# Reshaping a minibinder against the Kingella kingae arginine repressor

The binder covered a largely hydrophobic helical face of the Kingella kingae arginine repressor, bordered by loops and strands. It was a minibinder of 74 residues in three helices.

Target sequence: MAWLREILNKQPNIEVTEQGIVNRSMYQYNQLIEWQDINAFELRHYGQYMIIVHTKQPEKYLVQLKAMPHFIAYLNKMTCGQTIFLVLAGYDERTATIFMDYLQEQLTQFQAA

Starting binder: NAREEFYNELFSFKADSEEEFEKGVKKLRRMLNDVLREYADKFTKESREKLIKMFNDVVEDMYEEFLEEQKAKQ

Predicted complex (target, then binder):
């Protein structure tokens, strides 16, 4: 039944807006990651593809989280130094790379403005 | 690695009885200890205790959700 989560996550859970990225890719996670706080994106595979969002302010994105996402963000901070992961459930490597390139293009456009 | 195994178990957690819930949480605590051991150089005593306290809050939320699910089956 790991399956049911994948089915429920087939819809876009990552939204790109003028202000930044809205991350809903984890259970109970719903947080705006502002473009001004983003340094870079890094594609990793930890059982599934994930994009690590390298931020200038990892502590900022720990506040006001429910217990589960707060615990996850803290554990990620302590083990790899970053609090923000975009989970790409069901993506293959090519699709994940294309999506990461799209995010990088959006960041570049923000920075040029 | 131990963190990935822990996340997989946590996000797939399911229990149909209080006994299964308690047994599942015990397994998750053992797996979290494995993570703390594998990443021991990243934690102080204080940050390890803080992480465990935060996990206890997660378990409380999981138990409340479990109770709601049991009530819906009645």
């Amino acid at each position: 039944m790991a399956w049911l989560r994948e089915i429920l996550n087939k819809q876009p859970n990552i939204e790109v807006t003028e202000q930044g990225i809205v991350n809903r890719s984890m259970y109970q996670y719903n947080q705006l990651i502002e473009w001004q706080d983003i340094n870079a994106f890094e594609l990793r595979h930890y059982g599934q593809y994930m994009i690590i969002v390298h931020t200038k302010q990892p502590e900022k994105y720990l506040v006001q989280l429910k217990a589960m996402p707060h615990f996850i963000a803290y554990l990620n901070k302590m083990t790899c130094g970053q609090t923000i992961f975009l989970v790409l459930a069901g993506y293959d490597e090519r699709t994940a790379t294309i999506f990461m390139d799209y995010l990088q293009e959006q960041l570049t456009q923000f920075q040029a403005a | 690695n131990a963190r990935e195994e822990f996340y997989n178990e946590l996000f797939s957690f399911k229990a149909d009885s209080e006994e299964e819930f308690e047994k599942g949480v015990k397994k998750l605590r053992r797996m979290l200890n494995d993570v703390l051991r594998e990443y021991a150089d990243k934690f102080t005593k204080e940050s390890r205790e803080k992480l465990i306290k935060m996990f206890n809050d997660v378990v409380e939320d999981m138990y409340e959700e479990f109770l709601e699910e049991q009530k819906a089956k009645q």

All structures and binding effects described here were computed, and none was measured. Each step was made on the template, the best design so far, and compared with it. Replaced residues are the binder's, and the residues they touch are the target's.

## Helix 1 and the central face

Step 1 was E4F/N8F, in helix 1. Glu4 had rested against Tyr46 and hydrogen-bonded to the Gly47 backbone, while Asn8 had no steady partner. Following E4F/N8F, the modelled complex showed improved binding, and the variant became the template. Phe4 kept Tyr46, Phe8 found no steady contact, and binder Arg3 gained a hydrogen bond to Asn76. Pairing aromatic rings at Tyr46 may have outweighed the lost backbone bond.

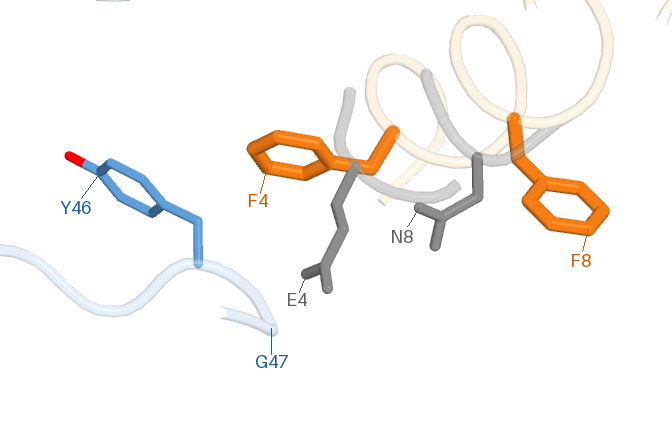
E4F/N8F near Tyr46 and Gly47, with old side chains gray, new ones orange and target residues blue. Here and below, any dashes link polar atoms that lie close in one sampled model; some don't hold up in repeat predictions, and the text doesn't count them.

Step 2 was F4L/Y7F/F43L. Phe4 had touched Tyr46, Tyr7 had lain against Ile72 and Leu75 and hydrogen-bonded to Asn76, and loop residue Phe43 had covered Met78 and Thr79. Adding these replacements was predicted to make binding much weaker. Leu4 kept its partner, but Phe7, lacking a hydroxyl, lost the hydrogen bond, and Leu43 reached only Met78. Either loss could have contributed.

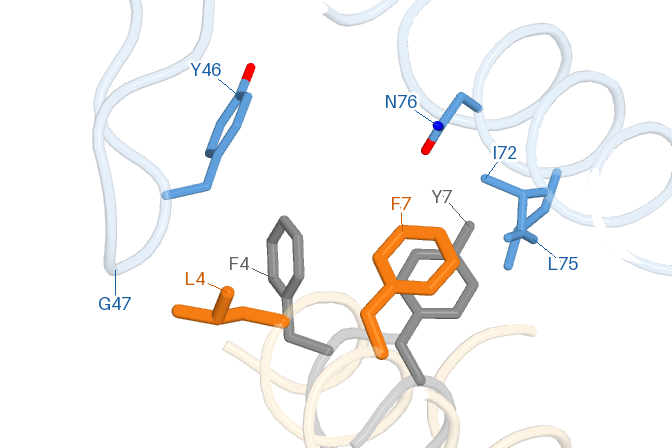
Y7F and F4L beside target Tyr46, Ile72, Leu75 and Asn76.

Step 3 was F43I/L51E/M54F. Besides Phe43, it changed two helix 3 residues: Leu51, on Phe71, Tyr74 and Leu75, and Met54, on His70, Phe71 and Tyr74. The prediction classed it as strongly affinity-lowering. Ile43 lost Thr79, and both Glu51 and Phe54 lost Tyr74. Glu51 hydrogen-bonded to the Leu75 backbone, but placing a carboxylate among hydrophobic side chains was probably costly.

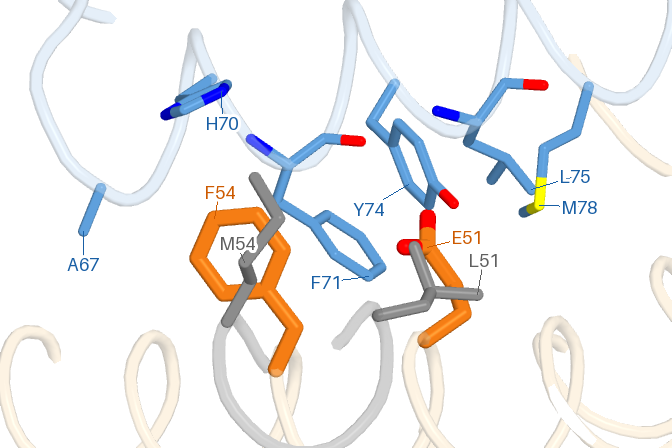
L51E and M54F by target His70, Phe71, Tyr74, Leu75 and Met78.

Step 4, Y7L/F43D/K50R, replaced Tyr7 at Ile72, Leu75 and Asn76, Phe43 at Met78 and Thr79, and Lys50 at Tyr74. Computed affinity declined sharply. The binder shifted, leaving Leu7 on Phe85 and Asp43 on Met78 alone, while Arg50 kept Tyr74. A short, charged aspartate was likely a poor cover for methionine.

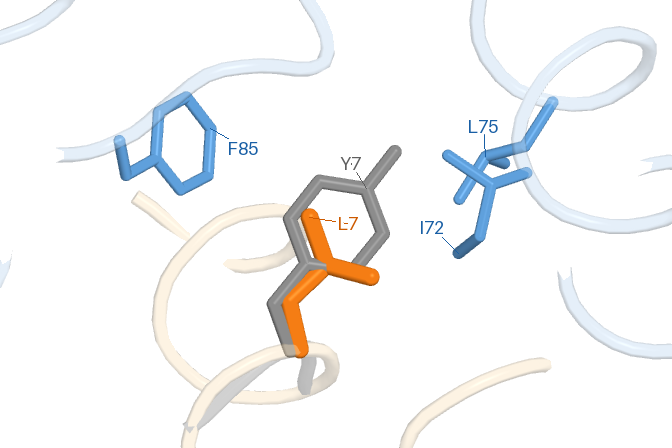
Y7L with target Ile72, Leu75 and Phe85, the old binder laid onto the new pose.

Step 5 was L10E/F43E/K50R. Leu10 had sat on Met68 and Phe71, Phe43 on Met78 and Thr79, and Lys50 on Tyr74. This variant was expected to bind far more weakly than the template. The pose moved, Glu10 had no steady contact, Glu43 lost Thr79, and binder Arg3 lost both hydrogen bonds. Arg50's new salt bridge to Glu59 apparently could not offset exchanging two hydrophobic residues for acids.

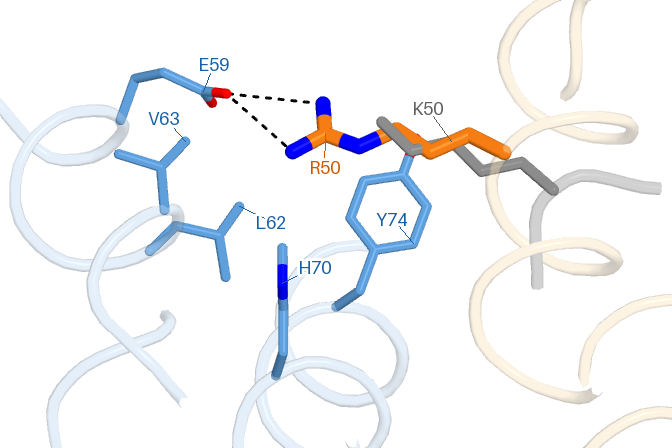
K50R near target Glu59, His70 and Tyr74.

Step 6 was F11D/L51A/V58G. Phe11 had contacted Tyr27 and Ile72; Leu51, Phe71, Tyr74 and Leu75; and Val58, Ala67, Met68 and Phe71. Predicted binding strength grew, and all three replacements were carried forward. Ala51 kept only Tyr74, and Asp11 and Gly58 merely grazed the target. However, binder Leu10 gained Tyr27 and Ile72, and binder Phe4 gained Met50. Removing bulk may have let helix 1 settle more closely.

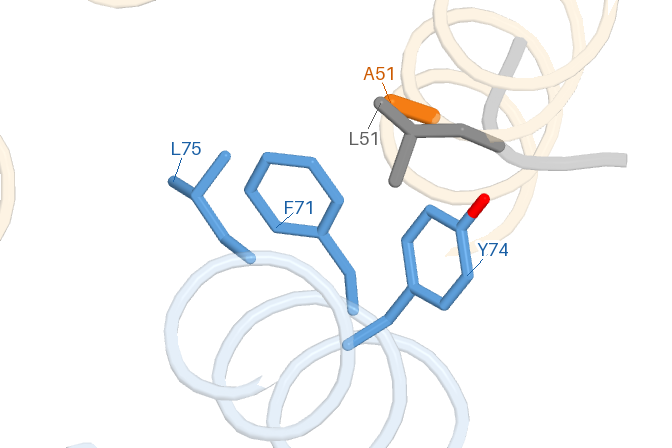
L51A facing target Phe71, Tyr74 and Leu75.

## Around target Phe71 and Tyr74

Step 7 was L32Y/F43Q/K50L. Leu32, in helix 2, had touched Phe71, Phe43 had spanned Met78 and Thr79, and Lys50 had leaned on Tyr74. Following these replacements, modelled binding was essentially unchanged, and the template stayed. Tyr32 kept Phe71, Gln43 touched only Met78, and Leu50 had no steady partner. Binder Leu36, Tyr39 and Lys42 all gained Met78, perhaps compensating for the missing phenyl ring.

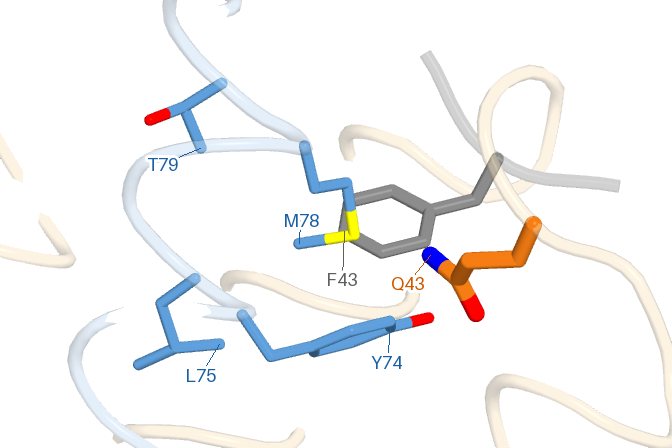
F43Q near target Leu75, Met78 and Thr79.

Step 8 was S47E/G58L, in helix 3. Ser47 had hydrogen-bonded through its backbone to Tyr74, and Gly58 had brushed Ala67 and Met68. Adding the pair was expected to weaken binding. Glu47 kept the bond and reached Met78, and Leu58 lay against Ala67 and Met68. Yet binder Leu10 lost Tyr27 and Ile72, suggesting that renewed bulk had undone the seating gained in step 6.

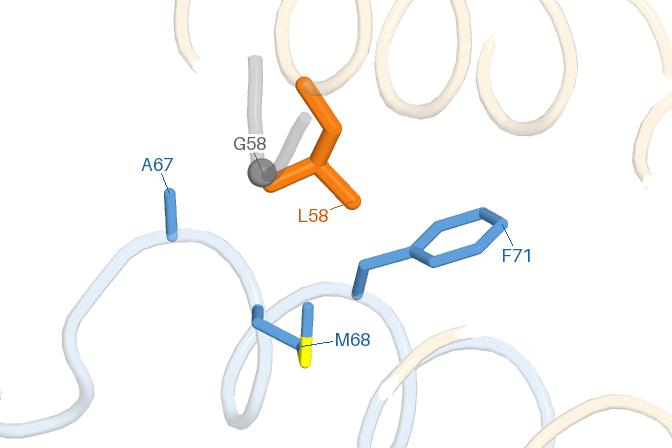
G58L opposite target Ala67, Met68 and Phe71.

Step 9 was L10Y/M54G/D57T. Leu10 had nestled among Tyr27, Met68 and Ile72, Met54 had spanned His70, Phe71 and Tyr74, and Asp57 had skimmed Ala67. The variant was predicted to be markedly affinity-lowering. Tyr10 and Thr57 kept the same partners, whereas Gly54 only grazed Phe71. Losing the methionine's broad coverage was the likeliest cause, though it was not tested alone.

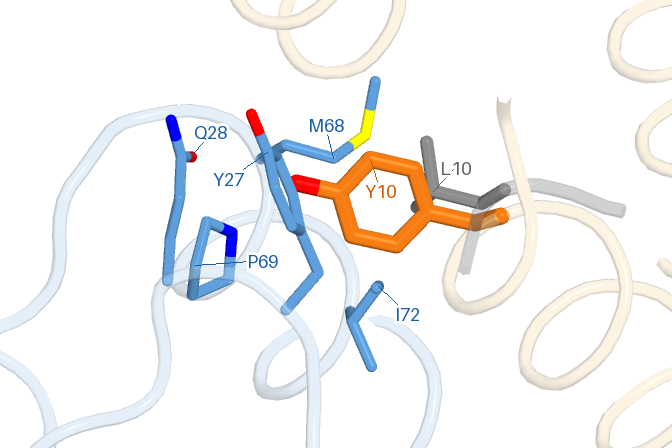
L10Y among target Tyr27, Met68 and Ile72.

Step 10 was D11P/A51Y/E65T. Asp11 had lightly touched Met26 and Tyr27, Ala51 had met Tyr74, and Glu65 had made a hydrogen bond to Gln28 and a salt bridge to Lys66. Computed affinity fell steeply. Tyr51 added Phe71, but the binder shifted, Thr65 lost both polar links, and binder Arg3 lost its hydrogen bonds. Crowding by Tyr51 or distortion of helix 1 by Pro11 could have been responsible.

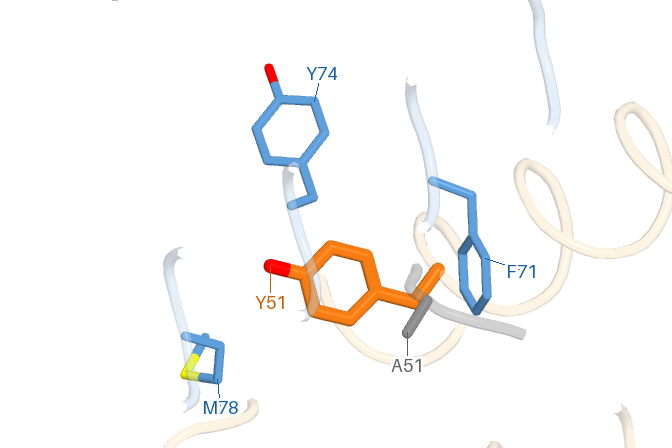
A51Y beside target Phe71, Tyr74 and Met78.

## Target Thr79 and the flanking loops

Step 11 was R3N/F6L/D57A. Arg3 had hydrogen-bonded to Asn76 and Thr79, Phe6 had covered Phe71 and Leu75, and Asp57 had made slight contact with Ala67. The variant was expected to bind more strongly than the template and took its place. Asn3 kept both bonds and added Leu75, Leu6 kept only Phe71, and Ala57 remained marginal. Binder Phe4 reached Phe85, and binder Tyr7 traded Asn76 for a hydrogen bond to the Tyr27 backbone. Shorter side chains plausibly let helix 1 reseat.

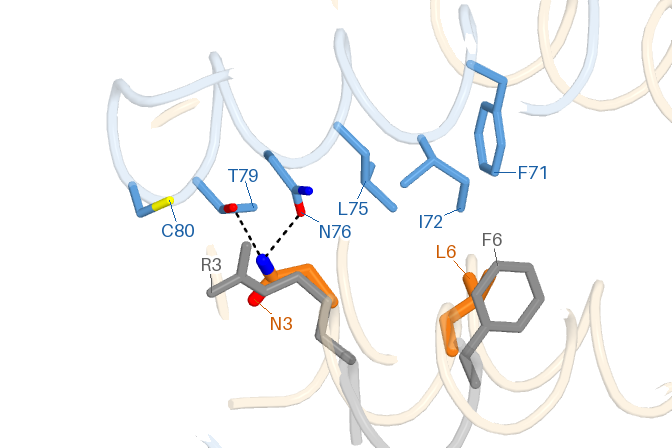
R3N and F6L along target Phe71, Leu75, Asn76 and Thr79.

Step 12 was K42L/E65F. Lys42, in helix 2, had grazed Met78 and Thr79, and Glu65 had bonded to Gln28 and Lys66. Predicted binding strength shrank. Leu42 settled against Thr79, but Phe65 had no steady contact. The ring could replace neither polar interaction, which may have outweighed the added packing.

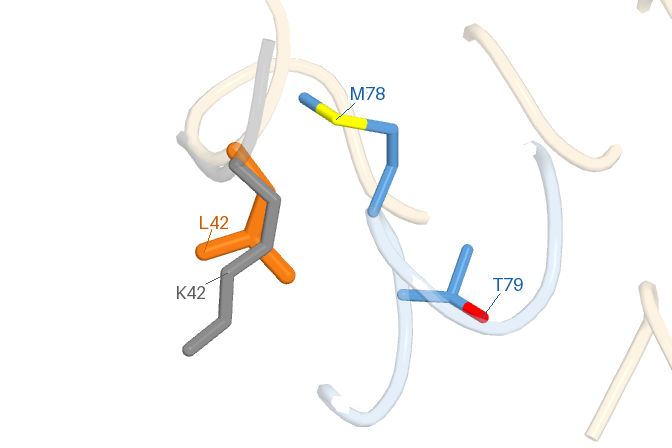
K42L next to target Met78 and Thr79.

Step 13 was D11Q/K50G/M62L. Asp11 had brushed Tyr27, Lys50 had lain on Tyr74, and Met62, in helix 3, on Met68. Following these replacements, the model showed impaired binding. Gln11 stayed peripheral and Leu62 kept Met68, but Gly50 lost Tyr74, and binder Phe43 lost Thr79. Since Leu50 had lost Tyr74 without a net penalty, glycine's tendency to loosen helices was a possible factor.

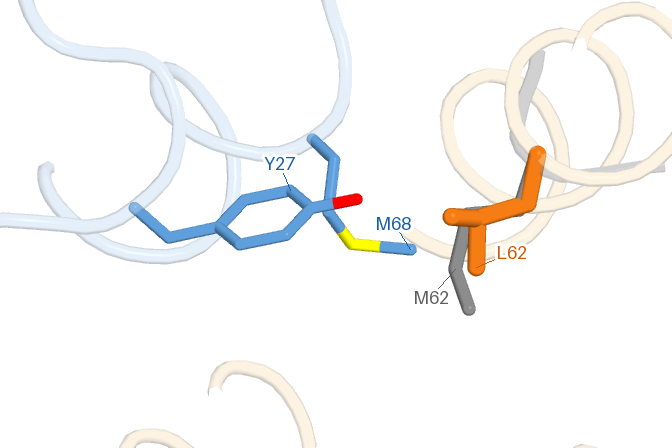
M62L near target Tyr27 and Met68.

Step 14 was L6W/Y7T/Y39S. Leu6 had touched Phe71, Tyr7 had contacted Met26 and Tyr27 with a bond to the latter's backbone, and Tyr39, in helix 2, had rested on Thr79. Adding them was predicted to leave binding about the same, so they were not kept. Trp6 spread over Phe71, Ile72 and Leu75, Thr7 kept only Met26, and Ser39 hardly reached Thr79. The larger ring may have balanced the losses.

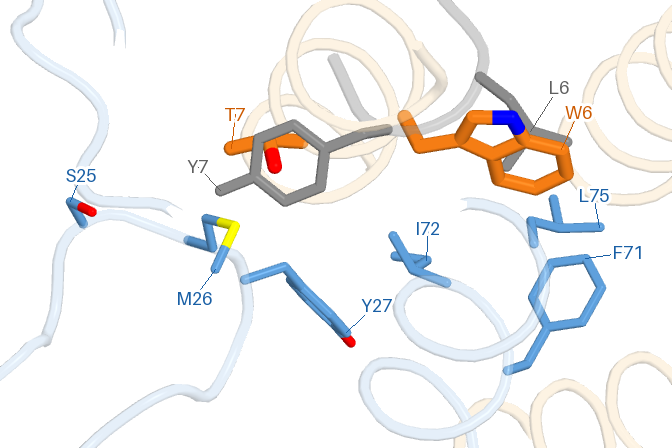
Y7T and L6W with target Met26, Tyr27, Phe71, Ile72 and Leu75, the old binder laid onto the new pose.

Step 15 was F4V/F43L. Phe4 had bridged Tyr46, Met50 and Phe85, and Phe43 had covered Met78 and Thr79. The calculation marked this variant as affinity-lowering. Val4 lost Phe85, Leu43 lost Thr79, and binder Asn3 lost its bond to Asn76. Hydrophobicity alone seemed insufficient without the reach of the rings.

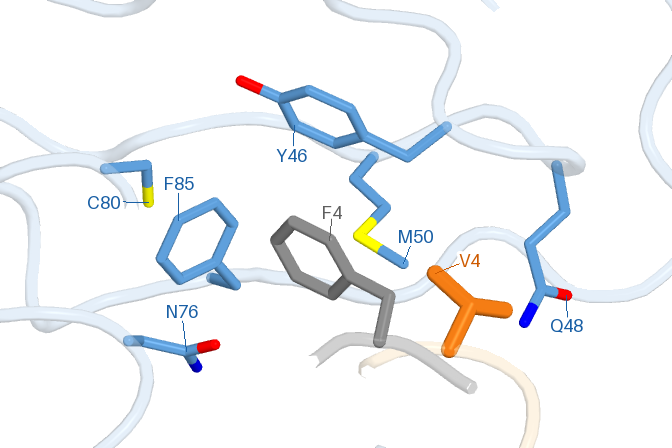
F4V facing target Tyr46, Met50 and Phe85.

Step 16, Y39H/F43E/G58M, changed Tyr39 on Thr79, Phe43 on Met78 and Thr79, and Gly58, which skimmed Ala67 and Met68. Modelled affinity declined greatly. His39 kept Thr79 and Met58 lay against Met68 and Phe71, but Glu43 scarcely touched Met78, and binder Leu10 lost Tyr27. An acid at 43 and bulk at 58 had each accompanied earlier losses, and both may have contributed.

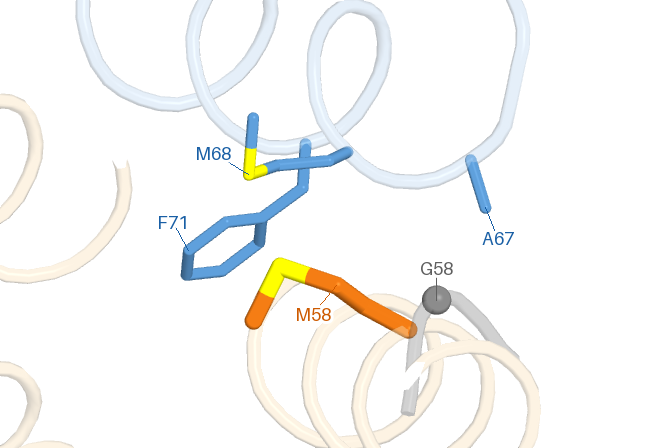
G58M by target Ala67, Met68 and Phe71.

Step 17 was F4G/F8L/L32E. Phe4 had contacted Tyr46, Met50 and Phe85; Phe8, by now, Gln48 and Met50; and Leu32, Phe71 and Leu75. Binding was expected to be weaker than the template's. Gly4 had no steady partner, Leu8 moved to Leu75 with a backbone hydrogen bond to Asn76, and Glu32 kept only Phe71. Removing both rings probably released helix 1 from the Met50 patch.

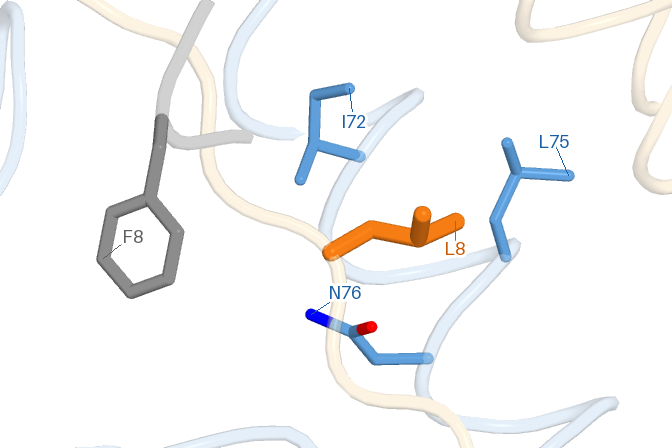
F8L near target Ile72, Leu75 and Asn76, the old binder laid onto the new pose.

Step 18 was Y7L/Y39N/E65R. Tyr7 had touched Met26 and bonded to the Tyr27 backbone, Tyr39 had sat on Thr79, and Glu65 had linked to Gln28 and Lys66. Computed binding strength grew, and the replacements were kept. Leu7 lay between Met26 and Ile72, Asn39 retained Thr79, and Arg65 rested on Gln28. Binder Lys42 gained a hydrogen bond to the Thr79 backbone, and binder Asp61 reached Ala67. Better packing may have outweighed the lost polar links. Y7L had also been part of step 4's loss, but with other replacements and an earlier template.

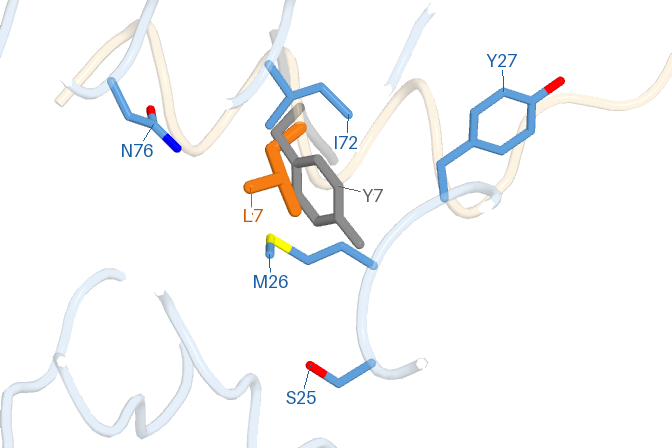
Y7L among target Met26, Tyr27 and Ile72.

## The whole interface

The step 18 variant was the best overall, combining the replacements from steps 1, 6, 11 and 18. It was predicted to bind far better than the starting binder, with a confidently modelled interface.

Final binder: NANFELLFELDSFKADSEEEFEKGVKKLRRMLNDVLRENADKFTKESREKAIKMFNAGVEDMYERFLEEQKAKQ

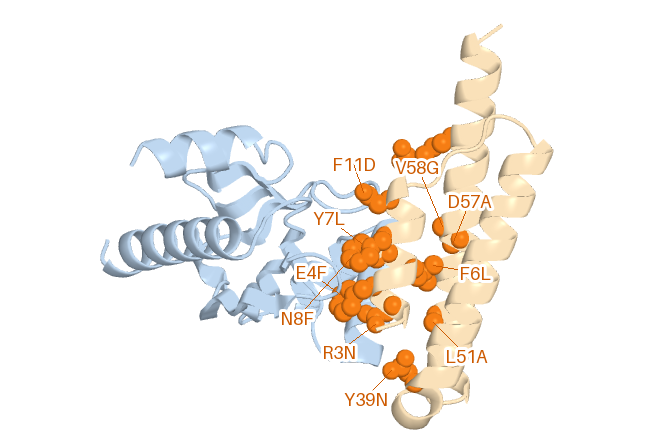
The final complex, with the target pale blue, the binder pale orange and side chains differing from the start as orange spheres.

Because replacements always came in groups, preferences at single positions remained inferences. The predictions favored hydrophobic coverage of the target's helical face: binder Leu10 on Tyr27, Met68 and Ile72, Leu6, Leu32 and Phe55 on Phe71, and a flexible Met54 across His70, Phe71 and Tyr74. They favored aromatic rings at binder positions 4 and 8 for the patch around Tyr46 and Met50, and at 43 for Met78 and Thr79, although Gln43 was tolerated in one combination.

Small residues at binder positions 51 and 58 appeared to leave room for this packing, and Asn3 supplied hydrogen bonds to target Asn76 and Thr79. Binder positions 7, 39 and 65 depended more on context. The predictions argued against acids at binder positions 10, 43 and 51, glycine at 4 or 54, and bulky additions at 51 or 58, even where these made new contacts.